The starting nanobody covered a patch of a CatB-related O-acetyltransferase from Negativicutes where loops, strands and a helix met. The surface mixed nonpolar side chains, including proline and tyrosine rings, with charged groups of both signs.

Target sequence: MNNYISENDREIIIGNDVWIGAGCIIFEGVTIGDGAVVAAGSVITKDVPPYAVIGGVNRILKYRFSKDIIEKLLKIQWWNWDDEKIRENVVLMQDVEAFIAKNYNE

Starting nanobody (VHH): QVQLVESGGGLVQPRGSLRLSCAASGFTVSSYKMSWYRQAPGKEREMVSTIYADMDITNYSDSVKGRFTISRDNAKNTVYLHMNSLKPEDTAVYYCNARWGGEDPWGQGTQVTVSS

The predicted pose of the binder on its target:
């Protein structure tokens, strides 16, 4: 097996709970943060912050939640829970403040 | 030319405090994800804290949560790491990094030594 050096490889990293619309162009080496939404037809050439709604050419349109809620969601990382725990909380996830009140301990 | 310069390291007693600075030139710190990493002798470099582009969303490794605070001063184009309640296991070279999307710039590092 040839020794492959990967220091210059630039992969696209897509976080959890991400939605990407049709027809997007995403450059190599870009990370799409957890919870981000990439609007259809976007051209993304730099990292997308977590829970940002981005469109056009790297244009942040809004965030899905307030800063405080986003920081708590990033600590909870519900996407790492086992299936049973997710199932027990799926209805509550529709109400992010109630979800956080139940699951955030810090 | 893009450059990051760390400063503020030193020798400190346990439970002490330090403030590290990462002065950036050639780019605007608010436009990029900025992180502090550290590397202790014989260990891999590990993430300590991150402050995200645009909105000041922050994240911390479990080992420093509640003790360290990352912040950004856009007027000075500088990122800080306020370190409180320092422990001997915090001894490391601390590096500042910007997520540039190509060759990510790193500083040369600043040594933090917490006496045992």
């Amino acid at each position: 097996m040839n020794n492959y050096i990967s220091e210059n490889d630039r992969e696209i990293i897509i976080g959890n709970d991400v939605w990407i619309g049709a027809g997007c162009i995403i450059f190599e080496g870009v990370t799409i943060g957890d919870g981000a939404v990439v609007a259809a037809g976007s051209v993304i050439t730099k990292d997308v912050p977590p829970y940002a709604v981005i469109g056009g050419v790297n244009r942040i349109l809004k965030y899905r939640f307030s800063k405080d809620i986003i920081e708590k969601l990033l600590k909870i990382q519900w996407w790492n829970w086992d299936d049973e725990k997710i199932r027990e909380n799926v209805v509550l996830m529709q109400d992010v403040e109630a979800f956080i009140a139940k699951n955030y301990n810090e | 030319q893009v450059q990051l310069v760390e400063s503020g390291g030193g020798l400190v007693q346990p439970r002490g405090s330090l403030r590290l600075s990462c002065a950036a030139s050639g780019f605007t710190v608010s436009s990029y994800k900025m992180s502090w990493y550290r590397q202790a002798p014989g260990k891999e470099r590990e993430m300590v804290s991150t402050i995200y582009a645009d909105m000041d969303i922050t994240n911390y490794s479990d080992s420093v949560k509640g003790r360290f605070t990352i912040s950004r001063d856009n007027a000075k184009n500088t990122v800080y790491l306020h370190m409180n309640s320092l422990k001997p296991e915090d001894t490391a070279v601390y590096y500042c990094n910007a997520r540039w999307g190509g060759e990510d710039p790193w500083g040369q590092g600043t040594q933090v030594t917490v006496s045992s």

Residues are numbered sequentially along each chain, without an antibody numbering scheme. All structures and outcomes described here were computed, and no affinity was measured.

Most of the initial contact came from the binder's CDR2. Its Tyr52 lay against target Pro50, while Asp54, Met55 and Ile57 gathered around target Tyr63. Binder residues 56 to 59 made hydrogen bonds along the target helix bearing Lys67, Glu71 and Lys75, and framework Lys65 also touched that last lysine. From CDR3, Arg99 reached target Gly29, Thr31 and Asp47.

Each candidate carried one substitution in the binder and was compared with the reference, meaning the best design up to that point. The starting nanobody was the first reference.

## Candidate 1: I57R

I57R, in CDR2, came out far behind in the prediction. Ile57 had rested against target Pro50, Tyr63 and Ile70, whereas the arginine variant could not be placed on the target with confidence. A long, charged side chain probably suited this nonpolar cluster poorly. The reference stayed as it was.

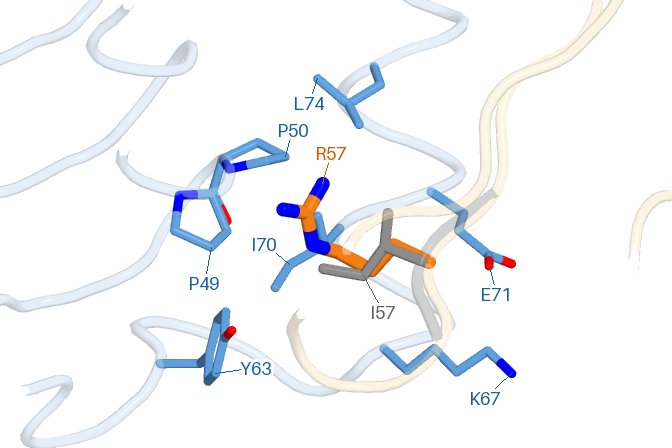
I57R laid onto the earlier pose, with the old side chain gray, the new one orange and target residues blue, including Pro50, Tyr63 and Ile70. Here and below, any dashes link polar atoms that lie close in one sampled model; the description keeps to bonds found in a majority of the models.

## Candidate 2: T58R

T58R, one position along CDR2, was predicted to improve binding. Thr58 had hydrogen-bonded to target Glu71 through both backbone and side chain. Arginine kept the backbone bond, lay against the glutamate and formed a salt bridge with it, which plausibly outweighed the nearby positive charge of target Lys67.

The pose also shifted. Binder Lys33 gained a salt bridge to target Asp47, and Asn59 traded its hydrogen bond to target Lys75 for contact with Leu74. Binder Arg99 lost its bond to Thr31 and its packing against Asp47. This candidate became the reference.

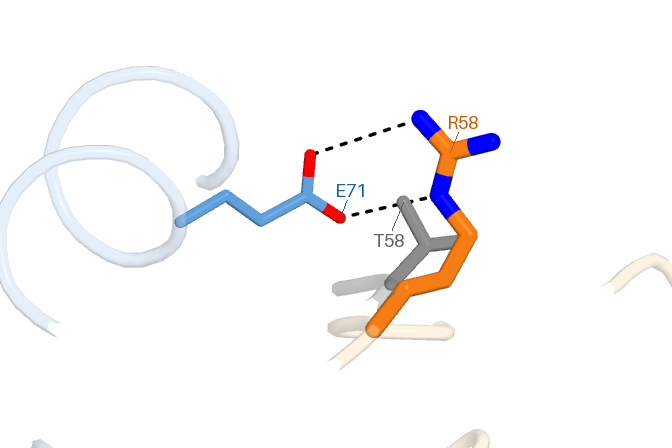
T58R beside target Glu71.

## Candidate 3: I57Y

With I57Y, predicted binding was much weaker. Isoleucine's fit against target Pro50, Tyr63 and Ile70 gave way to a complex with no reliable arrangement. Since both tyrosine and arginine are larger than isoleucine, limited room may have mattered as much as polarity. Ile57 was retained.

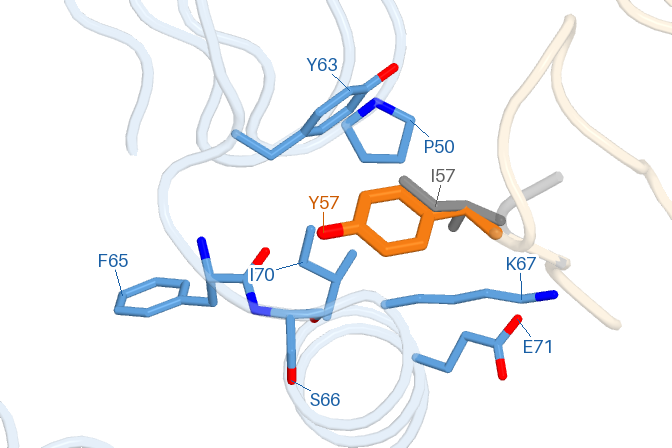
I57Y laid onto the earlier pose, among target residues including Pro50, Tyr63, Lys67 and Ile70.

## Candidate 4: Y52W

Y52W, in CDR2, came out ahead in the prediction. In the reference, Tyr52 had touched target Pro49 and Pro50. Tryptophan kept those contacts and extended to Thr31, Gly33 and Val48. Proline rings stack well against aromatic faces, and the broader indole probably covered this loop surface more fully. The new reference carried Y52W + T58R.

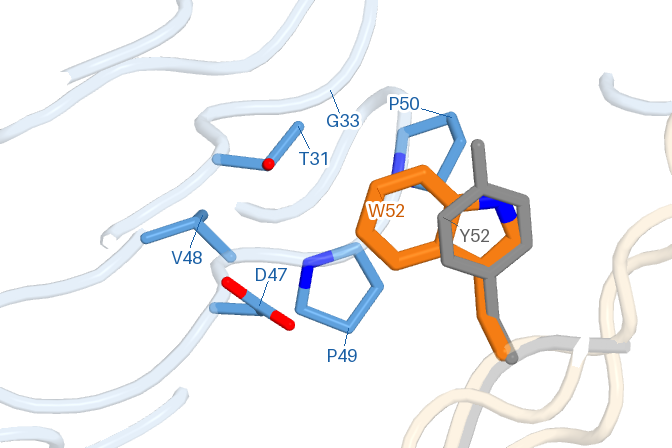
Y52W with target Thr31, Gly33, Val48, Pro49 and Pro50.

## Candidate 5: M55V

M55V, also in CDR2, was predicted to impair binding severely. Met55 had lain against target Tyr63 and Lys67, and with valine the model settled on no dependable pose. Valine is nonpolar too, but short and branched near the backbone, so it may have lacked methionine's flexible reach. The substitution was dropped.

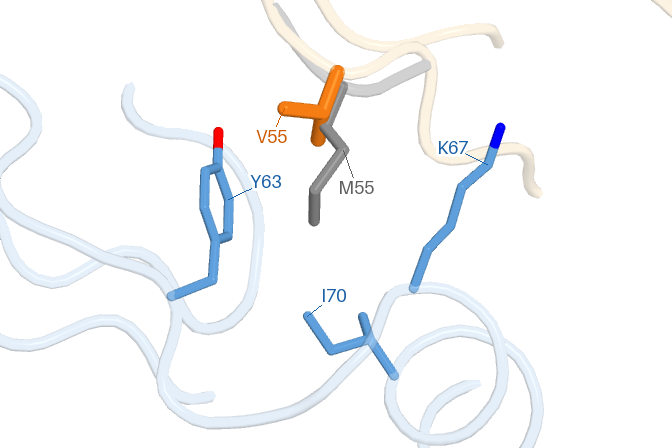
M55V near target Tyr63, Lys67 and Ile70.

## Candidate 6: D54Y

For D54Y, in the same loop, predicted binding fell far below that of the reference. Asp54 had contacted target Ile60 and Tyr63 and hydrogen-bonded to the latter. Tyrosine kept only the Ile60 contact, and binder Trp52 lost touch with target Thr31. The larger ring apparently could not replace a short polar partner for Tyr63, and Asp54 stayed.

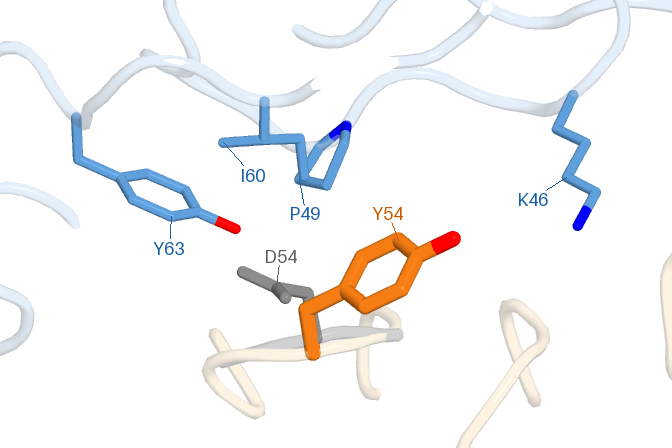
D54Y with target Lys46, Pro49, Ile60 and Tyr63.

## Candidate 7: M55R

M55R left the design far behind in the prediction. Methionine's contacts with target Tyr63 and Lys67 disappeared, and the nanobody adopted a different pose, in which Arg55 formed a salt bridge with target Asp34. A positive charge may have been unwelcome beside Lys67. The new salt bridge belonged to a much poorer arrangement overall, so the reference was unchanged.

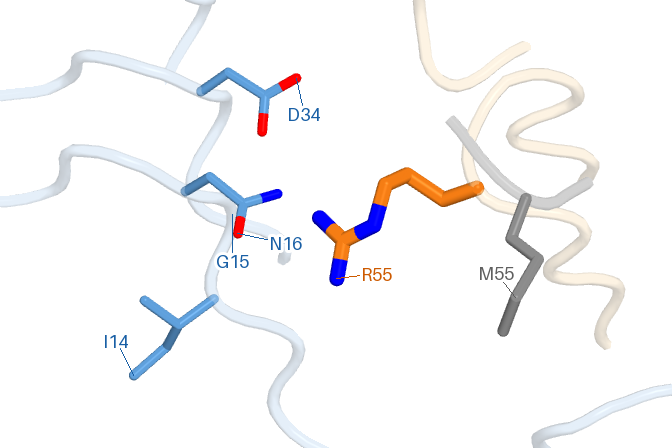
M55R with the old binder laid onto the new pose, near target Ile14, Gly15, Asn16 and Asp34.

## Candidate 8: D56Y

D56Y, in CDR2, made predicted binding much weaker. Asp56 had formed a backbone hydrogen bond to target Lys67, and the tyrosine variant had no trustworthy placement. A backbone contact alone does not explain such dependence on the side chain. Aspartate may have supported the loop's turn or complemented the lysine's charge, and it was kept.

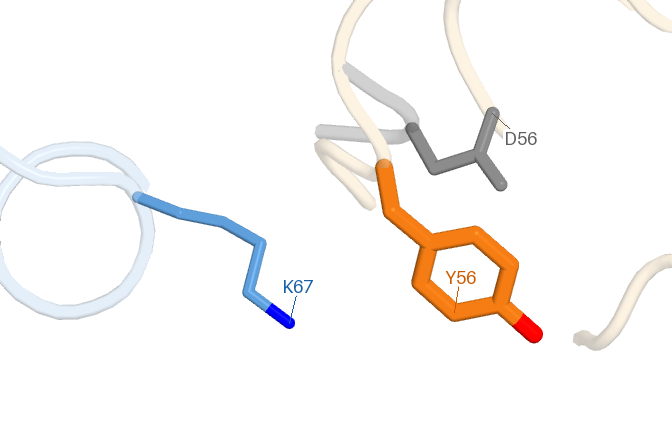
D56Y beside target Lys67.

## Candidate 9: R58F

R58F was predicted to impair binding greatly. Arg58 had engaged target Glu71 through packing, a backbone hydrogen bond and a salt bridge, while the phenylalanine variant yielded no convincing complex. An aromatic ring offers bulk but no good partner for a carboxylate, which likely accounted for the loss. Arginine remained.

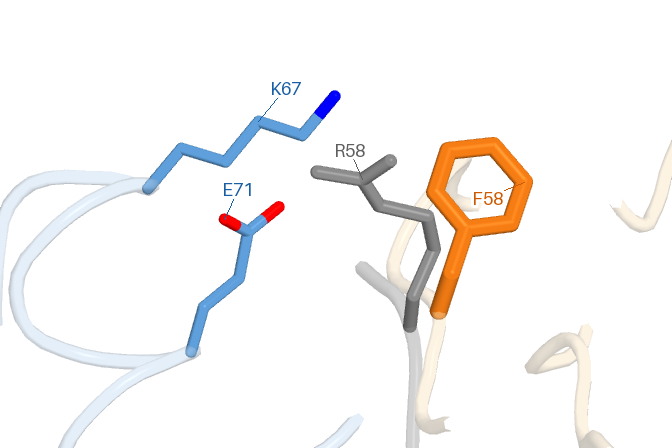
R58F near target Lys67 and Glu71.

## Candidate 10: A53W

A53W, in CDR2, came out a long way behind in the prediction. Ala53 had only grazed target Pro49 and Tyr63, whereas tryptophan pressed against Pro49 and Ile60. The pose shifted: binder Trp52 and Arg99 gained packing against target Asp47, but Trp52 left Thr31 and Gly33. The added bulk may have disturbed the seating of the loop, despite the new contacts. Ala53 was retained.

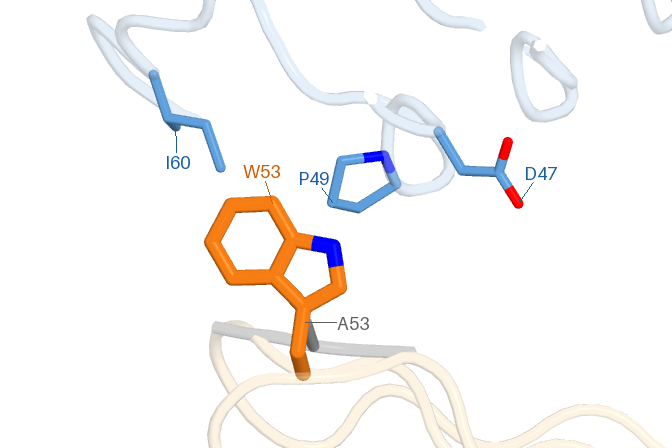
A53W with target Asp47, Pro49 and Ile60.

## Candidate 11: N59S

N59S, at the end of CDR2, left predicted binding about the same. Asn59 had brushed target Leu74 and Gln77, and serine brushed only Leu74. Exchanging small polar side chains seemed to cost little where contact was so light. With no clear gain, the reference kept asparagine.

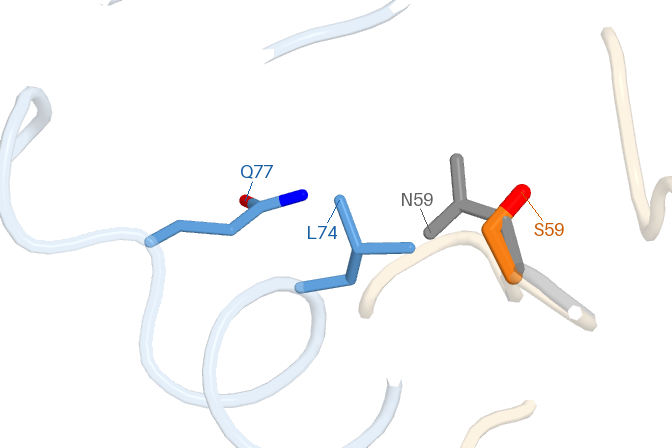
N59S near target Leu74 and Gln77.

## Candidate 12: R58D

With R58D, predicted binding was far weaker. The backbone hydrogen bond to target Glu71 survived, but arginine's salt bridge and packing were gone, and two negative charges now sat close together. Binder Lys65 also lost its hydrogen bond to the backbone of target Lys75. Repulsion in place of attraction was the likely cause, and the candidate was set aside.

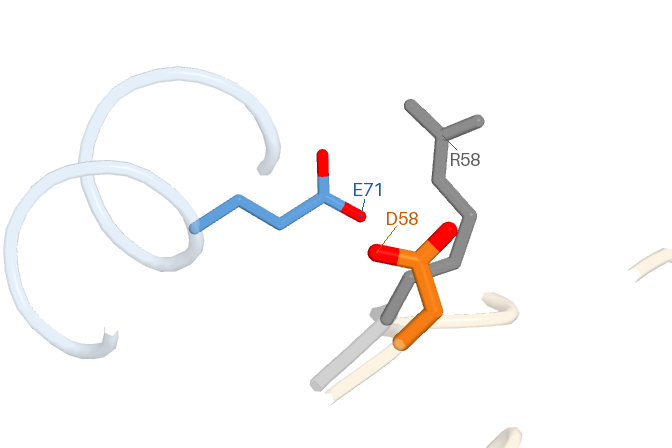
R58D beside target Glu71.

## Candidate 13: G102K

G102K, in CDR3, made no appreciable difference to the prediction. Gly102 had made only glancing contact with target Asp9, while Lys102 formed a backbone hydrogen bond to target Arg10. The added charge found no salt-bridge partner, and this edge of the interface appeared to contribute little. The substitution was not carried forward.

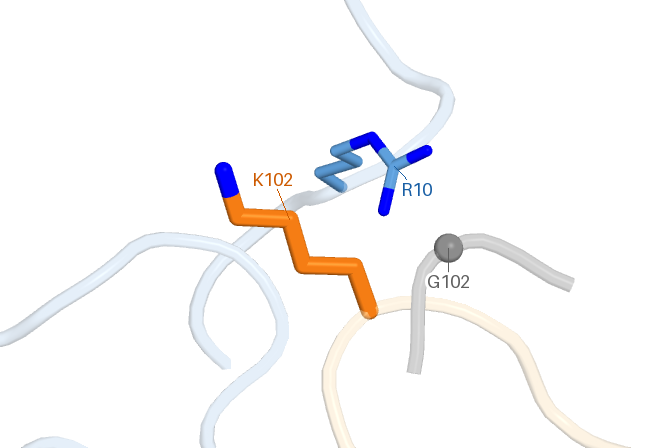
G102K beside target Arg10.

## Candidate 14: R58G

R58G put the design far behind in the prediction. Removing the side chain that paired with target Glu71 left the pose uncertain, and glycine may also have loosened the backbone. Together with the phenylalanine and aspartate results, this suggested that position 58 needed a side chain able to bond to the glutamate, as threonine and arginine had. Arg58 stayed.

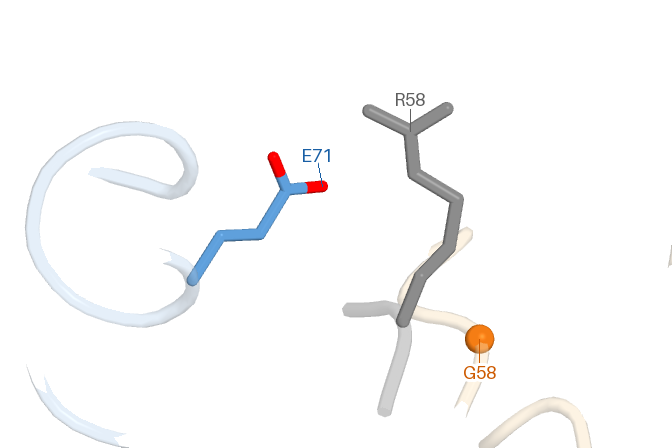
R58G beside target Glu71.

## Candidate 15: K33Y

K33Y, in CDR1, was predicted to impair binding sharply. In the current reference, Lys33 only skimmed target Thr31 and Asp47, yet the tyrosine variant could not be positioned reliably. Such faint contacts did not explain the size of the loss, although a rigid ring may have crowded the interface. The reference did not change.

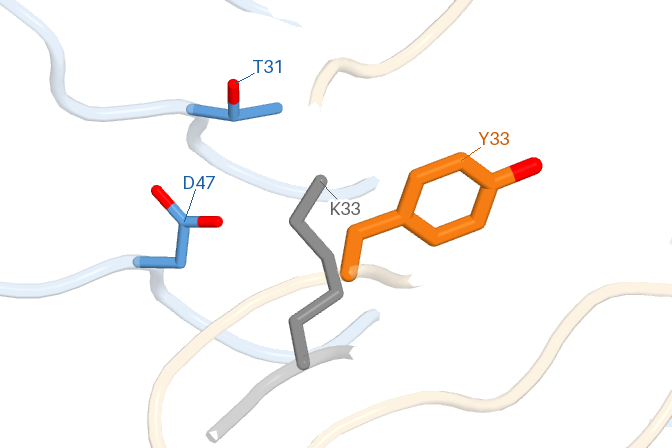
K33Y near target Thr31 and Asp47.

## Candidate 16: W52I

For W52I, predicted binding was much weaker. Trp52 had spread across target Thr31, Gly33, Val48, Pro49 and Pro50, and no well-defined complex emerged with isoleucine. Both tyrosine and tryptophan had sat against the prolines, so a flat aromatic face probably mattered more than hydrophobicity alone. Tryptophan was kept.

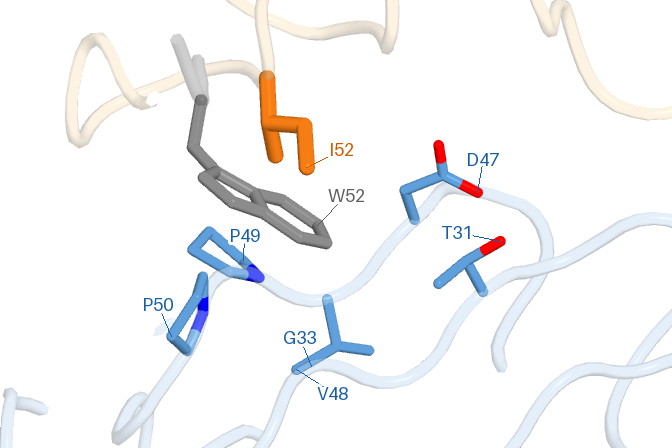
W52I with target Thr31, Gly33, Val48, Pro49 and Pro50.

## Candidate 17: N59I

N59I came out behind in the prediction, by a moderate margin. Isoleucine made firmer contact with target Leu74 than asparagine had, but other interactions suffered. Binder Trp52 left target Thr31, Arg58 stopped packing against Glu71, and Lys65 lost its bond to the Lys75 backbone. Given that serine was tolerated, the branched nonpolar side chain may have gained its contact at the expense of the wider fit. Asn59 remained.

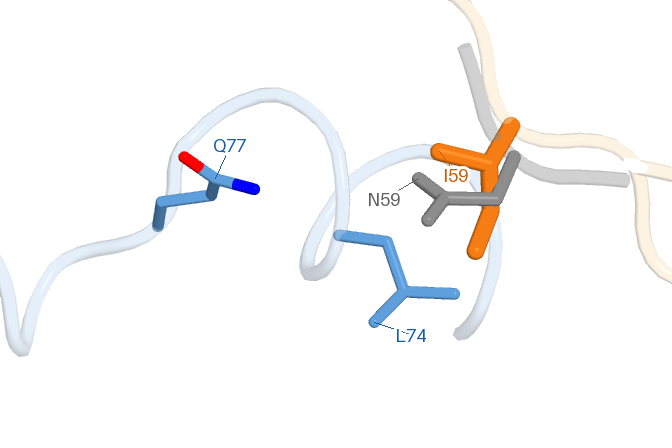
N59I near target Leu74 and Gln77.

## Candidate 18: K33T

K33T, in CDR1, made predicted binding stronger. Lysine had lightly touched target Thr31 and Asp47, whereas threonine made no consistent contact with the target. The pose shifted, and binder Trp52 lost its contacts with Thr31 and Gly33. These changes did not explain the gain. A smaller side chain may have let the nanobody settle more comfortably, which would also fit the poor result with tyrosine. This candidate became the reference, carrying K33T + Y52W + T58R.

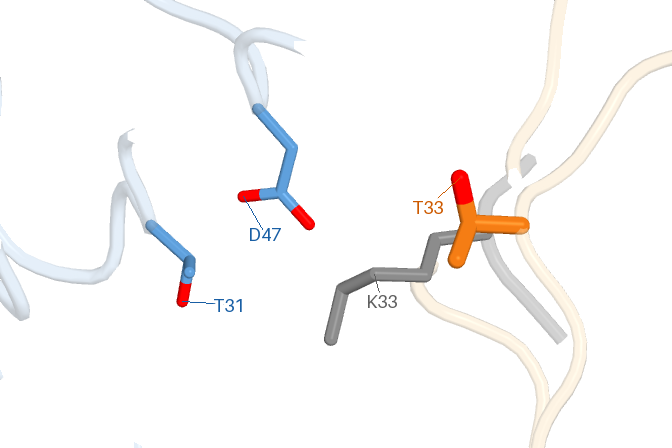
K33T near target Thr31 and Asp47.

## Candidate 19: D54V

D54V was predicted to impair binding heavily. Aspartate's packing against target Ile60 and Tyr63, along with its hydrogen bond to Tyr63, dwindled to a faint touch between valine and that tyrosine, and the pose shifted. Valine is close to aspartate in size, so the missing polar group was a likely cause, consistent with D54Y losing the same bond. The reference kept Asp54.

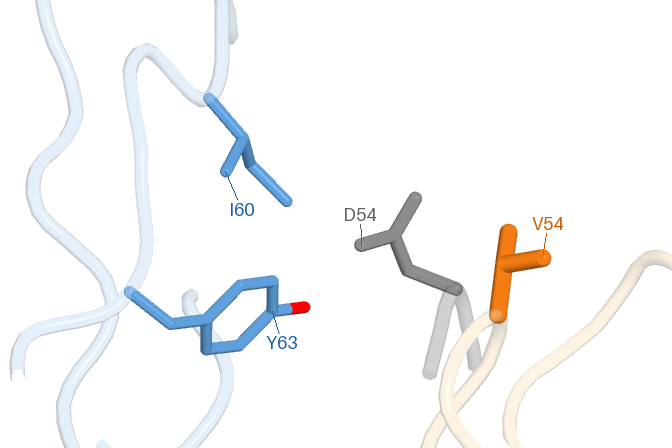
D54V with target Ile60 and Tyr63.

## What the predictions favored

The best design overall was candidate 18, with K33T + Y52W + T58R. It came out far ahead of the starting nanobody in the prediction, and its interface was modelled with confidence.

Final nanobody: QVQLVESGGGLVQPRGSLRLSCAASGFTVSSYTMSWYRQAPGKEREMVSTIWADMDIRNYSDSVKGRFTISRDNAKNTVYLHMNSLKPEDTAVYYCNARWGGEDPWGQGTQVTVSS

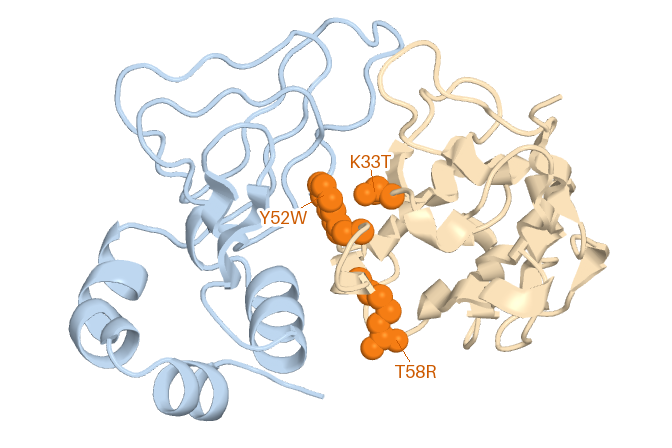
The whole final complex, with the target pale blue, the binder pale orange and the side chains changed by K33T + Y52W + T58R as orange spheres.

CDR2 carried most of the interface. The predictions favored a broad aromatic side chain at binder position 52, with tryptophan lying over target Val48, Pro49 and Pro50. Around target Tyr63, they favored the original residues: Asp54 as a short hydrogen-bond partner, flexible Met55 reaching to Lys67, and compact, nonpolar Ile57 against Ile70. Along the target helix, they favored keeping Asp56 by Lys67 and placing a positively charged arginine at 58 to pair with Glu71.

Around this core, small side chains fared best: threonine at binder position 33, alanine at 53, and asparagine or serine at 59. Position 102 accepted either glycine or lysine. Binder Tyr60 and Lys65 contacted target Lys75, and Arg99 bonded to Gly29 and Asp47, but these positions were never varied, so their importance remained untested.

The predictions disfavored bulky rings at 33, 53, 54, 56 and 57, arginine at 55 or 57, and branched nonpolar replacements at 52, 54, 55 and 59. At 58, they disfavored an acid or a side chain unable to bond to Glu71. Overall, they favored broader aromatic coverage of the target's prolines and a complementary charge at its helix, with the close fit around Tyr63 left intact.